Nanobody designs against the exodeoxyribonuclease 7 small subunit

The starting design is a 122-residue nanobody modelled against the small subunit of exodeoxyribonuclease 7 from Clostridium bornimense. All structures and outcomes here come from computation, not from measured binding.

Target: MKDFEKKSVALEQIVKNLEDENLTLDKAMKEYEKGVFLAKELMDMLDTAESKINVLTSQGEKKFIDEEEEL

Starting design: QVQLVESGGGLVQAGGSLRLSCAASGSTSGILNTGWYRQAPGKQRELVAVIRRYLSNIYADSVEGRSTISSDNAKNTVYLQLSSLKPEDTAVYYCNARKYYPDDDDDDDDYWGQGTQVTVSS

Numbering runs sequentially along each chain, not by an antibody scheme. All three binder loops meet a helical surface. In CDR1, L32 rests on target E33, K34 and F37, and N33 hydrogen-bonds to target E33. In CDR2, R52 forms a salt bridge with target E33, while R53, Y54 and L55 cover a stretch including target Y32, V36, F37 and K40. In CDR3, R98 lies against target K30 and pairs with E33, Y100 covers target K34, F37 and L38, and D108 pairs with target K34. Each round edits the baseline, the best design so far.

Round 1. The edits are R to F at position 98 and D to S at 107, both in CDR3. This variant is predicted to bind far better and becomes the baseline. R98 touched target K30 and paired with E33; F98 gives up that salt bridge and lies against both K30 and K34. Plausibly the ring suits the lysines' hydrocarbon stems and spares them a neighbouring positive charge, although binder R52 also loses its salt bridge to target E33. Position 107 has no steady contact either way, and this round alone cannot divide the credit.

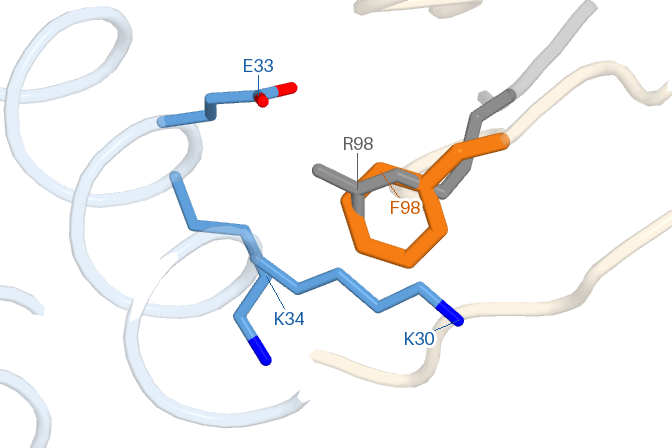
R to F at position 98 beside target K30, E33 and K34, with the old side chain gray, the new one orange and target residues blue. Throughout, dashed lines are the polar contacts of just the one model drawn; the text follows the consensus of the predictions, so the two can differ.

Round 2. Taken on its own, Y to D at position 100 appears to disfavor binding strongly, and the model finds no reliable pose. The tyrosine covered target K34, F37 and L38. A short, charged aspartate probably cannot replace a ring on this largely nonpolar patch, even with a lysine nearby.

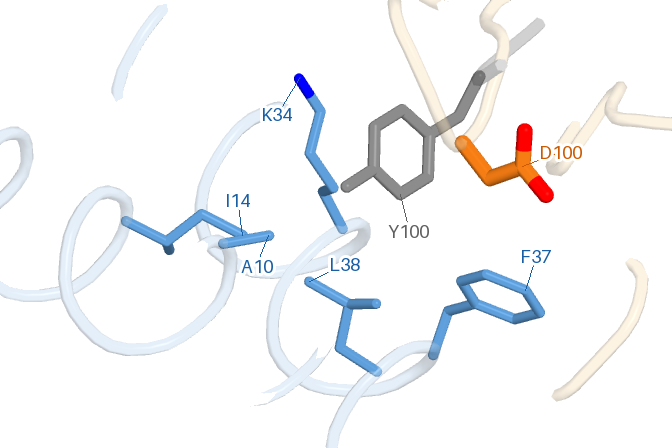
Y to D at position 100, with target A10, I14, K34, F37 and L38.

Round 3. Editing R to K at position 53 and Y to F at 54 leaves predicted binding about unchanged, so the baseline stays. R53 only grazed target F37, and K53 has no steady contact. F54 covers target V36, F37 and K40 as the tyrosine did, suggesting that the hydroxyl adds little.

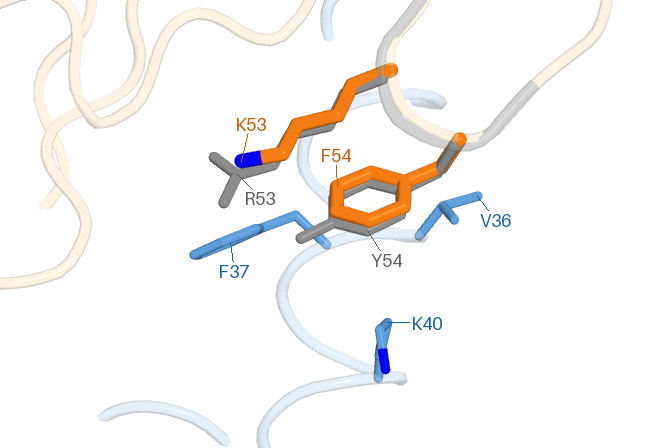
Y to F at position 54 and R to K at 53, with target V36, F37 and K40.

Round 4. As far as predicted binding goes, F back to R at position 98 is highly detrimental. The ring's packing on target K30 and K34 is removed, and the complex cannot be placed confidently. Because S107 remains, this isolates position 98 and points to phenylalanine as the main source of the first round's gain.

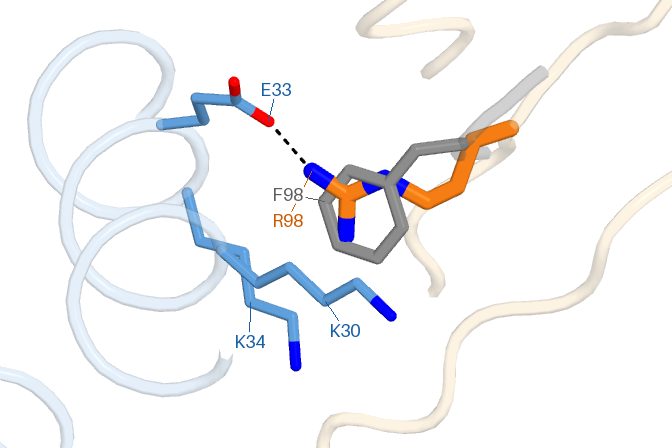
F to R at position 98, with target K30, E33 and K34.

Round 5. With R to V at position 53 and F to E at 98, the design is expected to bind far worse, and no dependable pose emerges. R53 had little contact to lose, so position 98 is the likelier cause. Glutamate might seem to complement target K30 and K34, but it lacks the ring's flat surface and brings negative charge toward target E33.

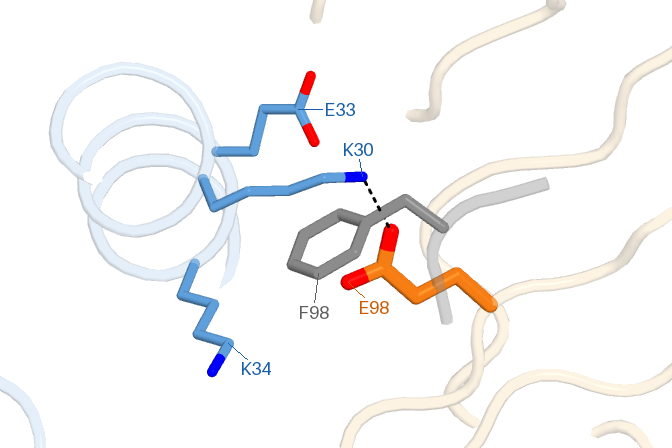
F to E at position 98, with target K30, E33 and K34.

Round 6. Taken together, F to E at position 98 and D to Y at 106 appear to disfavor binding strongly. D106 only brushed target A10 and K34, and the uncertain pose leaves the tyrosine's role unknown. Glutamate at 98 is shared with the previous round, which adds to the suspicion against it.

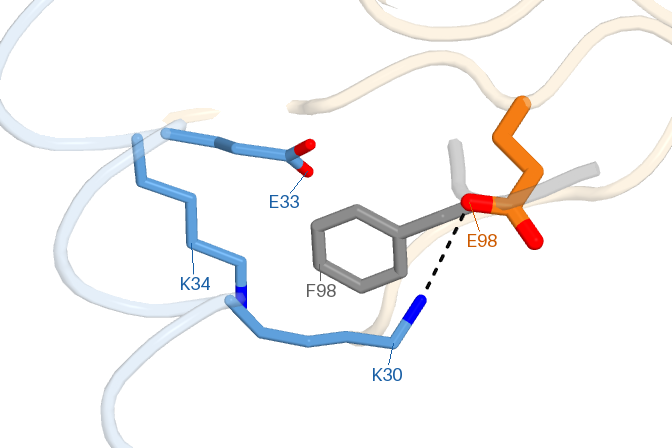
F to E at position 98, shown against target K30, E33 and K34.

Round 7. Editing N to Q at position 33, F to W at 98, Y to R at 100 and D to N at 110 greatly weakens predicted binding, leaving no credible pose. The edits disturb N33's hydrogen bond to target E33, both CDR3 rings and D110's salt bridge with target K30. Arginine beside target K34 is a plausible liability, but no edit can be blamed individually.

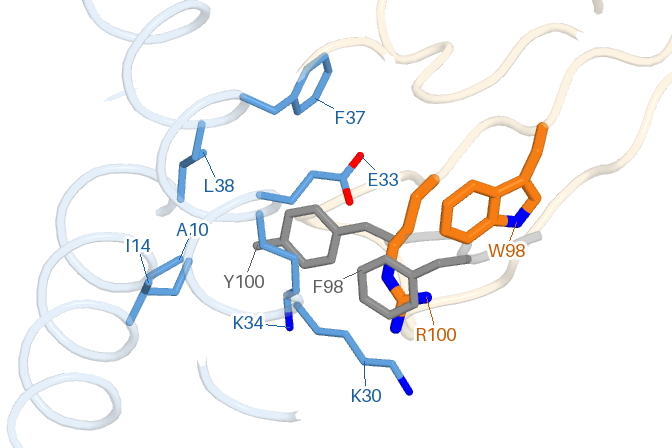
Y to R at position 100 and F to W at 98, with target A10, I14, K30, E33, K34, F37 and L38.

Round 8. The combination of R to F at position 52, L to Y at 55, Y to E at 100 and D to Y at 108 is highly detrimental to predicted binding. R52 lay against target E33, L55 against target Y32, and D108 paired with target K34. No trustworthy pose shows what replaces them. The acid at 100 echoes round 2 and could be enough to explain the loss.

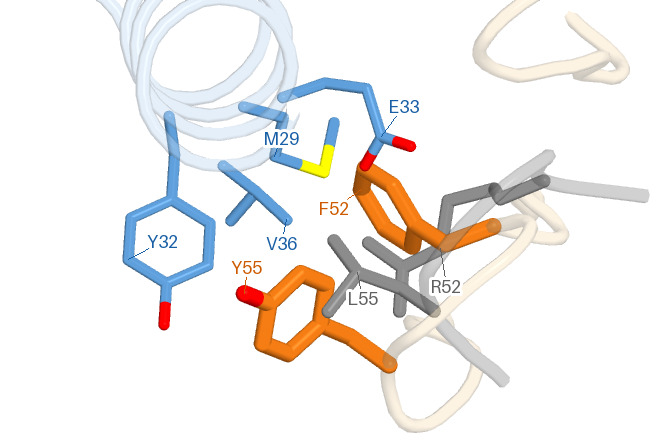
L to Y at position 55 and R to F at 52, with target M29, Y32, E33 and V36.

Round 9. The variant with L to D at position 32, N to R at 33, Y to F at 54 and F to Y at 98 is predicted to bind far worse, with no settled pose. F54 was tolerated earlier, so the others are more suspect. Aspartate puts a charge where leucine touched target E33, K34 and F37, and arginine may be too bulky at 33.

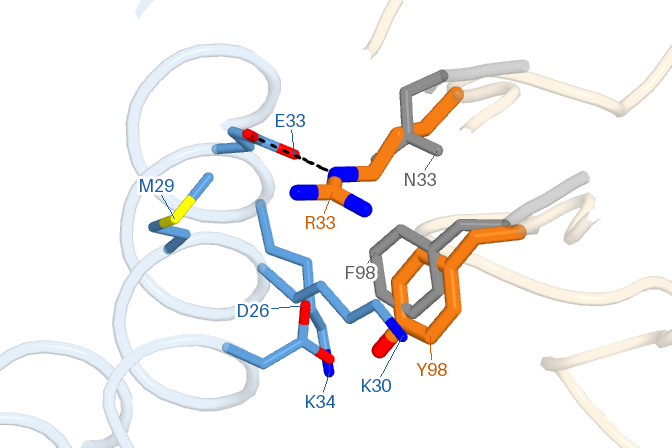
N to R at position 33 and F to Y at 98, with target D26, M29, K30, E33 and K34.

Round 10. Together, L to V at position 55, I to E at 58, F to Y at 98 and D to E at 106 appear to disfavor binding. Y98 still lies on target K30 and K34. V55 keeps target Y32 and adds M29, E58 grazes target L25 instead of M29, and E106 rests on target A10. Binder Y100 loses target L38, but R52 and D103 gain salt bridges, so the contacts do not clearly explain the decline.

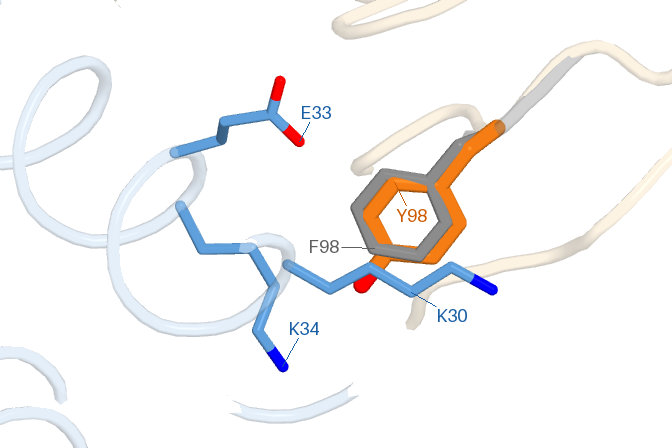
F to Y at position 98, with target K30, E33 and K34.

Round 11. Editing R to F at position 52 and D to E at 109 weakens predicted binding. F52 keeps arginine's contact with target E33 and adds M29, while position 109 has no steady contact before or after. Removing a positive charge beside the target glutamate may cost more than the added packing returns.

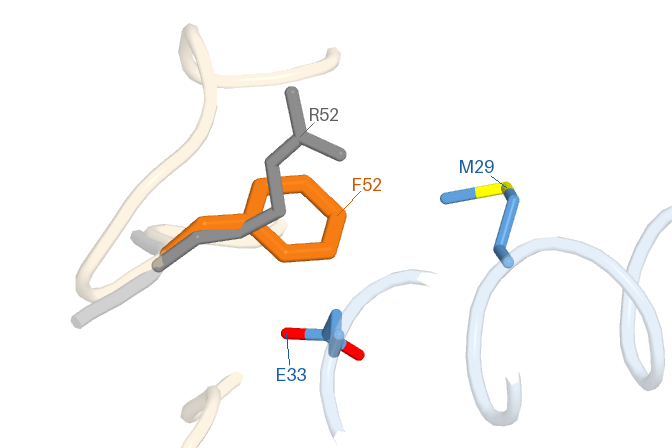
R to F at position 52, with target M29 and E33.

Round 12. For predicted binding, N to S at position 33 is beneficial, and it enters the baseline. Serine keeps the hydrogen bond to target E33 without asparagine's packing against it. The binder framework also engages: Y37 hydrogen-bonds to and rests on target D26, and L47 meets target M29. The smaller side chain may let the surfaces settle closer.

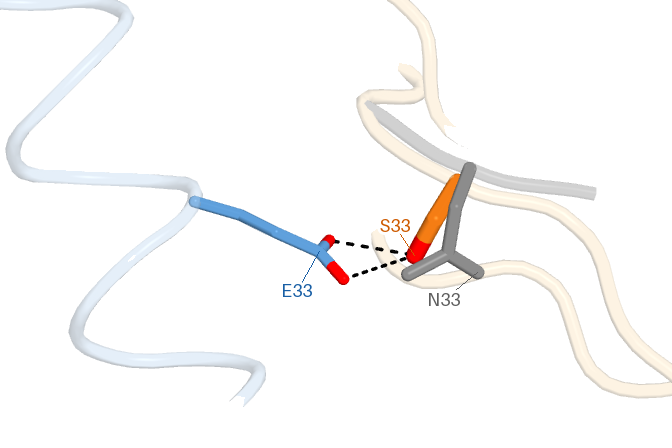
N to S at position 33, with target E33.

Round 13. With L to I at position 32, S to A at 33, F to Y at 98 and D to Y at 108, the design is expected to bind far worse and has no reliable pose. Alanine cannot make serine's hydrogen bond to target E33, and tyrosine cannot make D108's salt bridge with target K34. These losses may compound altered packing at 32 and 98.

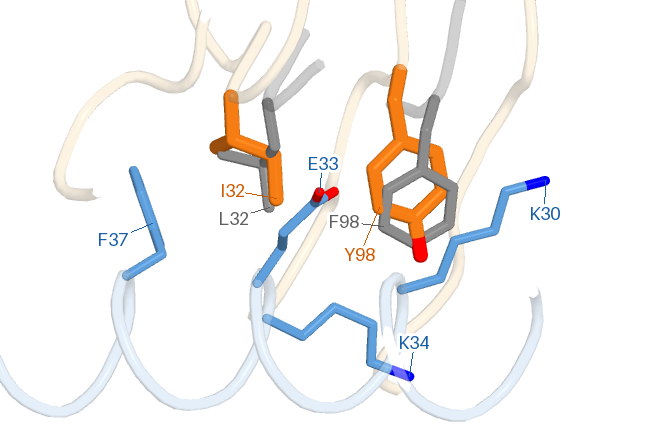
L to I at position 32 and F to Y at 98, with target K30, E33, K34 and F37.

Round 14. By itself, Y to V at position 54 appears roughly binding-neutral and is not kept. In this baseline tyrosine touches target F37 and K40; valine touches V36 and F37. The position evidently does not need a ring.

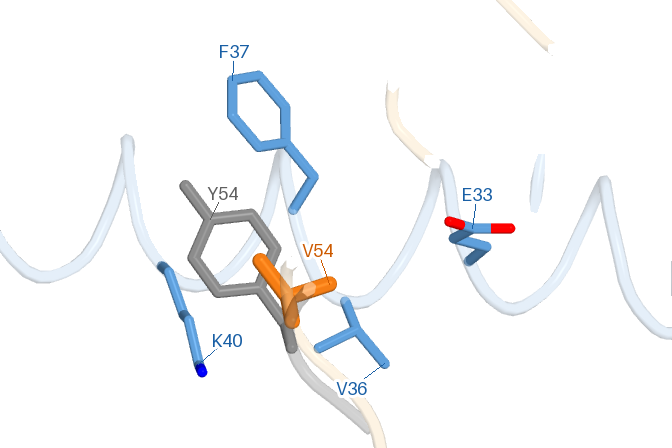
Y to V at position 54, with target E33, V36, F37 and K40.

Round 15. Editing P to V at position 102 and D to G at 108 weakens predicted binding. V102 touches target K6 and L38, where proline touched F37. Glycine gives up the salt bridge with target K34, and binder D103 loses its own with target K7. Those losses, perhaps with a looser loop, seem to outweigh removing D108's negative charge from beside target E31.

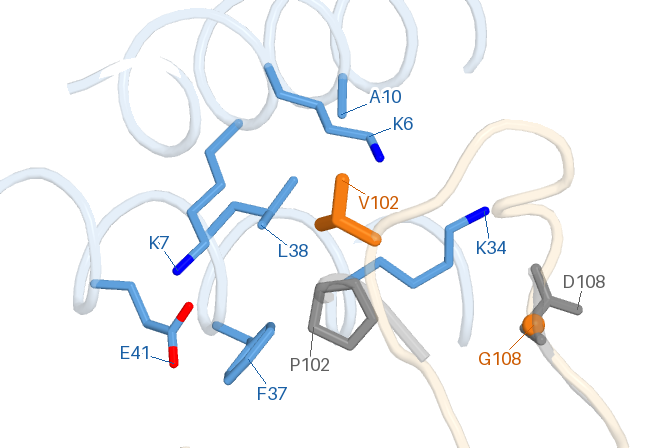
P to V at position 102 and D to G at 108, with target K6, K7, A10, K34, F37, L38 and E41.

Round 16. The set of T to V at position 34, Y to D at 54, I to K at 58 and D to G at 106 is beneficial to predicted binding, and all four enter the baseline. D54 gives up target F37 but forms a salt bridge with K40, while binder R53 packs against target F37 and binder N96 hydrogen-bonds to target K30. V34 and G106 have no steady contacts, and K58 touches target M29 less than isoleucine did. The new charge pair is an attractive explanation, though it is not isolated.

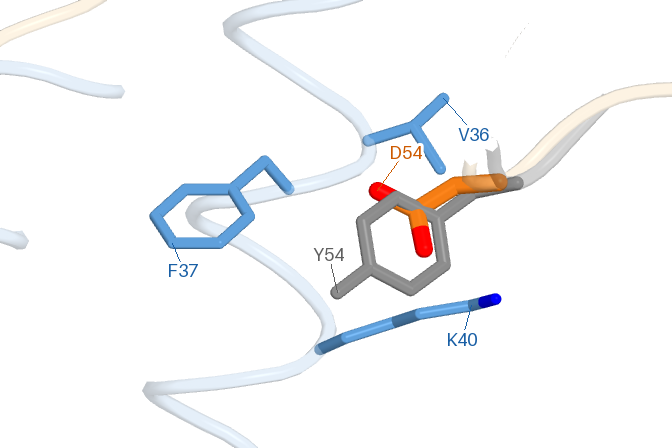
Y to D at position 54, with target V36, F37 and K40.

Round 17. The variant with R to F at position 52 and D to E at 108 is predicted to bind far worse, with no confident placement. R52 lay against target E33, and D108 paired with K34 near E31 on the target. F52 accompanied a smaller loss in round 11, so glutamate's extra length may matter despite its unchanged charge.

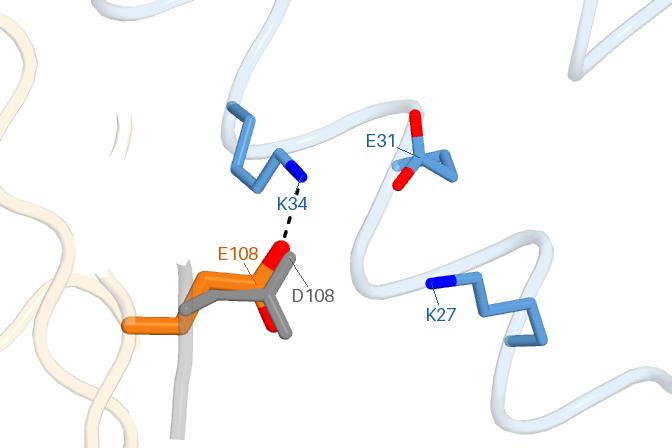
D to E at position 108, with target K27, E31 and K34.

Round 18. Taken alone, T to V at position 28 appears roughly binding-neutral and is not kept. Neither side chain at this CDR1 position steadily touches the target, which fits the outcome.

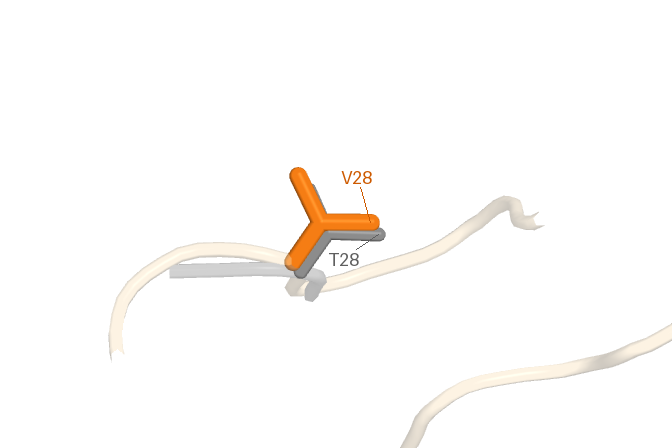
T to V at position 28, with no target residue close enough to be drawn.

The best design is the one from round 16, carrying S33, V34, D54, K58, F98, G106 and S107. Its modelled interface is confident, and it is predicted to bind far better than the start.

Final design: QVQLVESGGGLVQAGGSLRLSCAASGSTSGILSVGWYRQAPGKQRELVAVIRRDLSNKYADSVEGRSTISSDNAKNTVYLQLSSLKPEDTAVYYCNAFKYYPDDDGSDDDYWGQGTQVTVSS

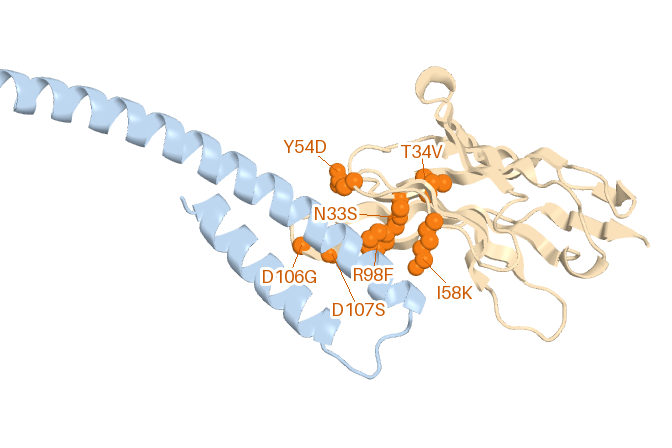
The whole final complex, with the target pale blue, the binder pale orange and side chains that differ from the start as orange spheres.

The predictions favor a binder that covers target K30, K34, F37 and L38 with rings and meets the surrounding charges with complementary groups. The clearest preferences are phenylalanine over arginine at binder position 98, tyrosine over aspartate at 100, and a small hydrogen-bonding serine at 33 facing target E33. Binder L32 and L55 supply nonpolar packing, and framework Y37 and L47 extend the interface to target D26 and M29. On evidence from combined edits only, the predictions also favor keeping R52 beside target E33 and D108 beside target K34. Binder D54, D103 and D110 pair with target K40, K7 and K30 respectively, though position 54 also tolerates nonpolar side chains. The main thing to avoid is charge at 98 or 100; bulk at 33 and any replacement of R52 or D108 also warrant caution.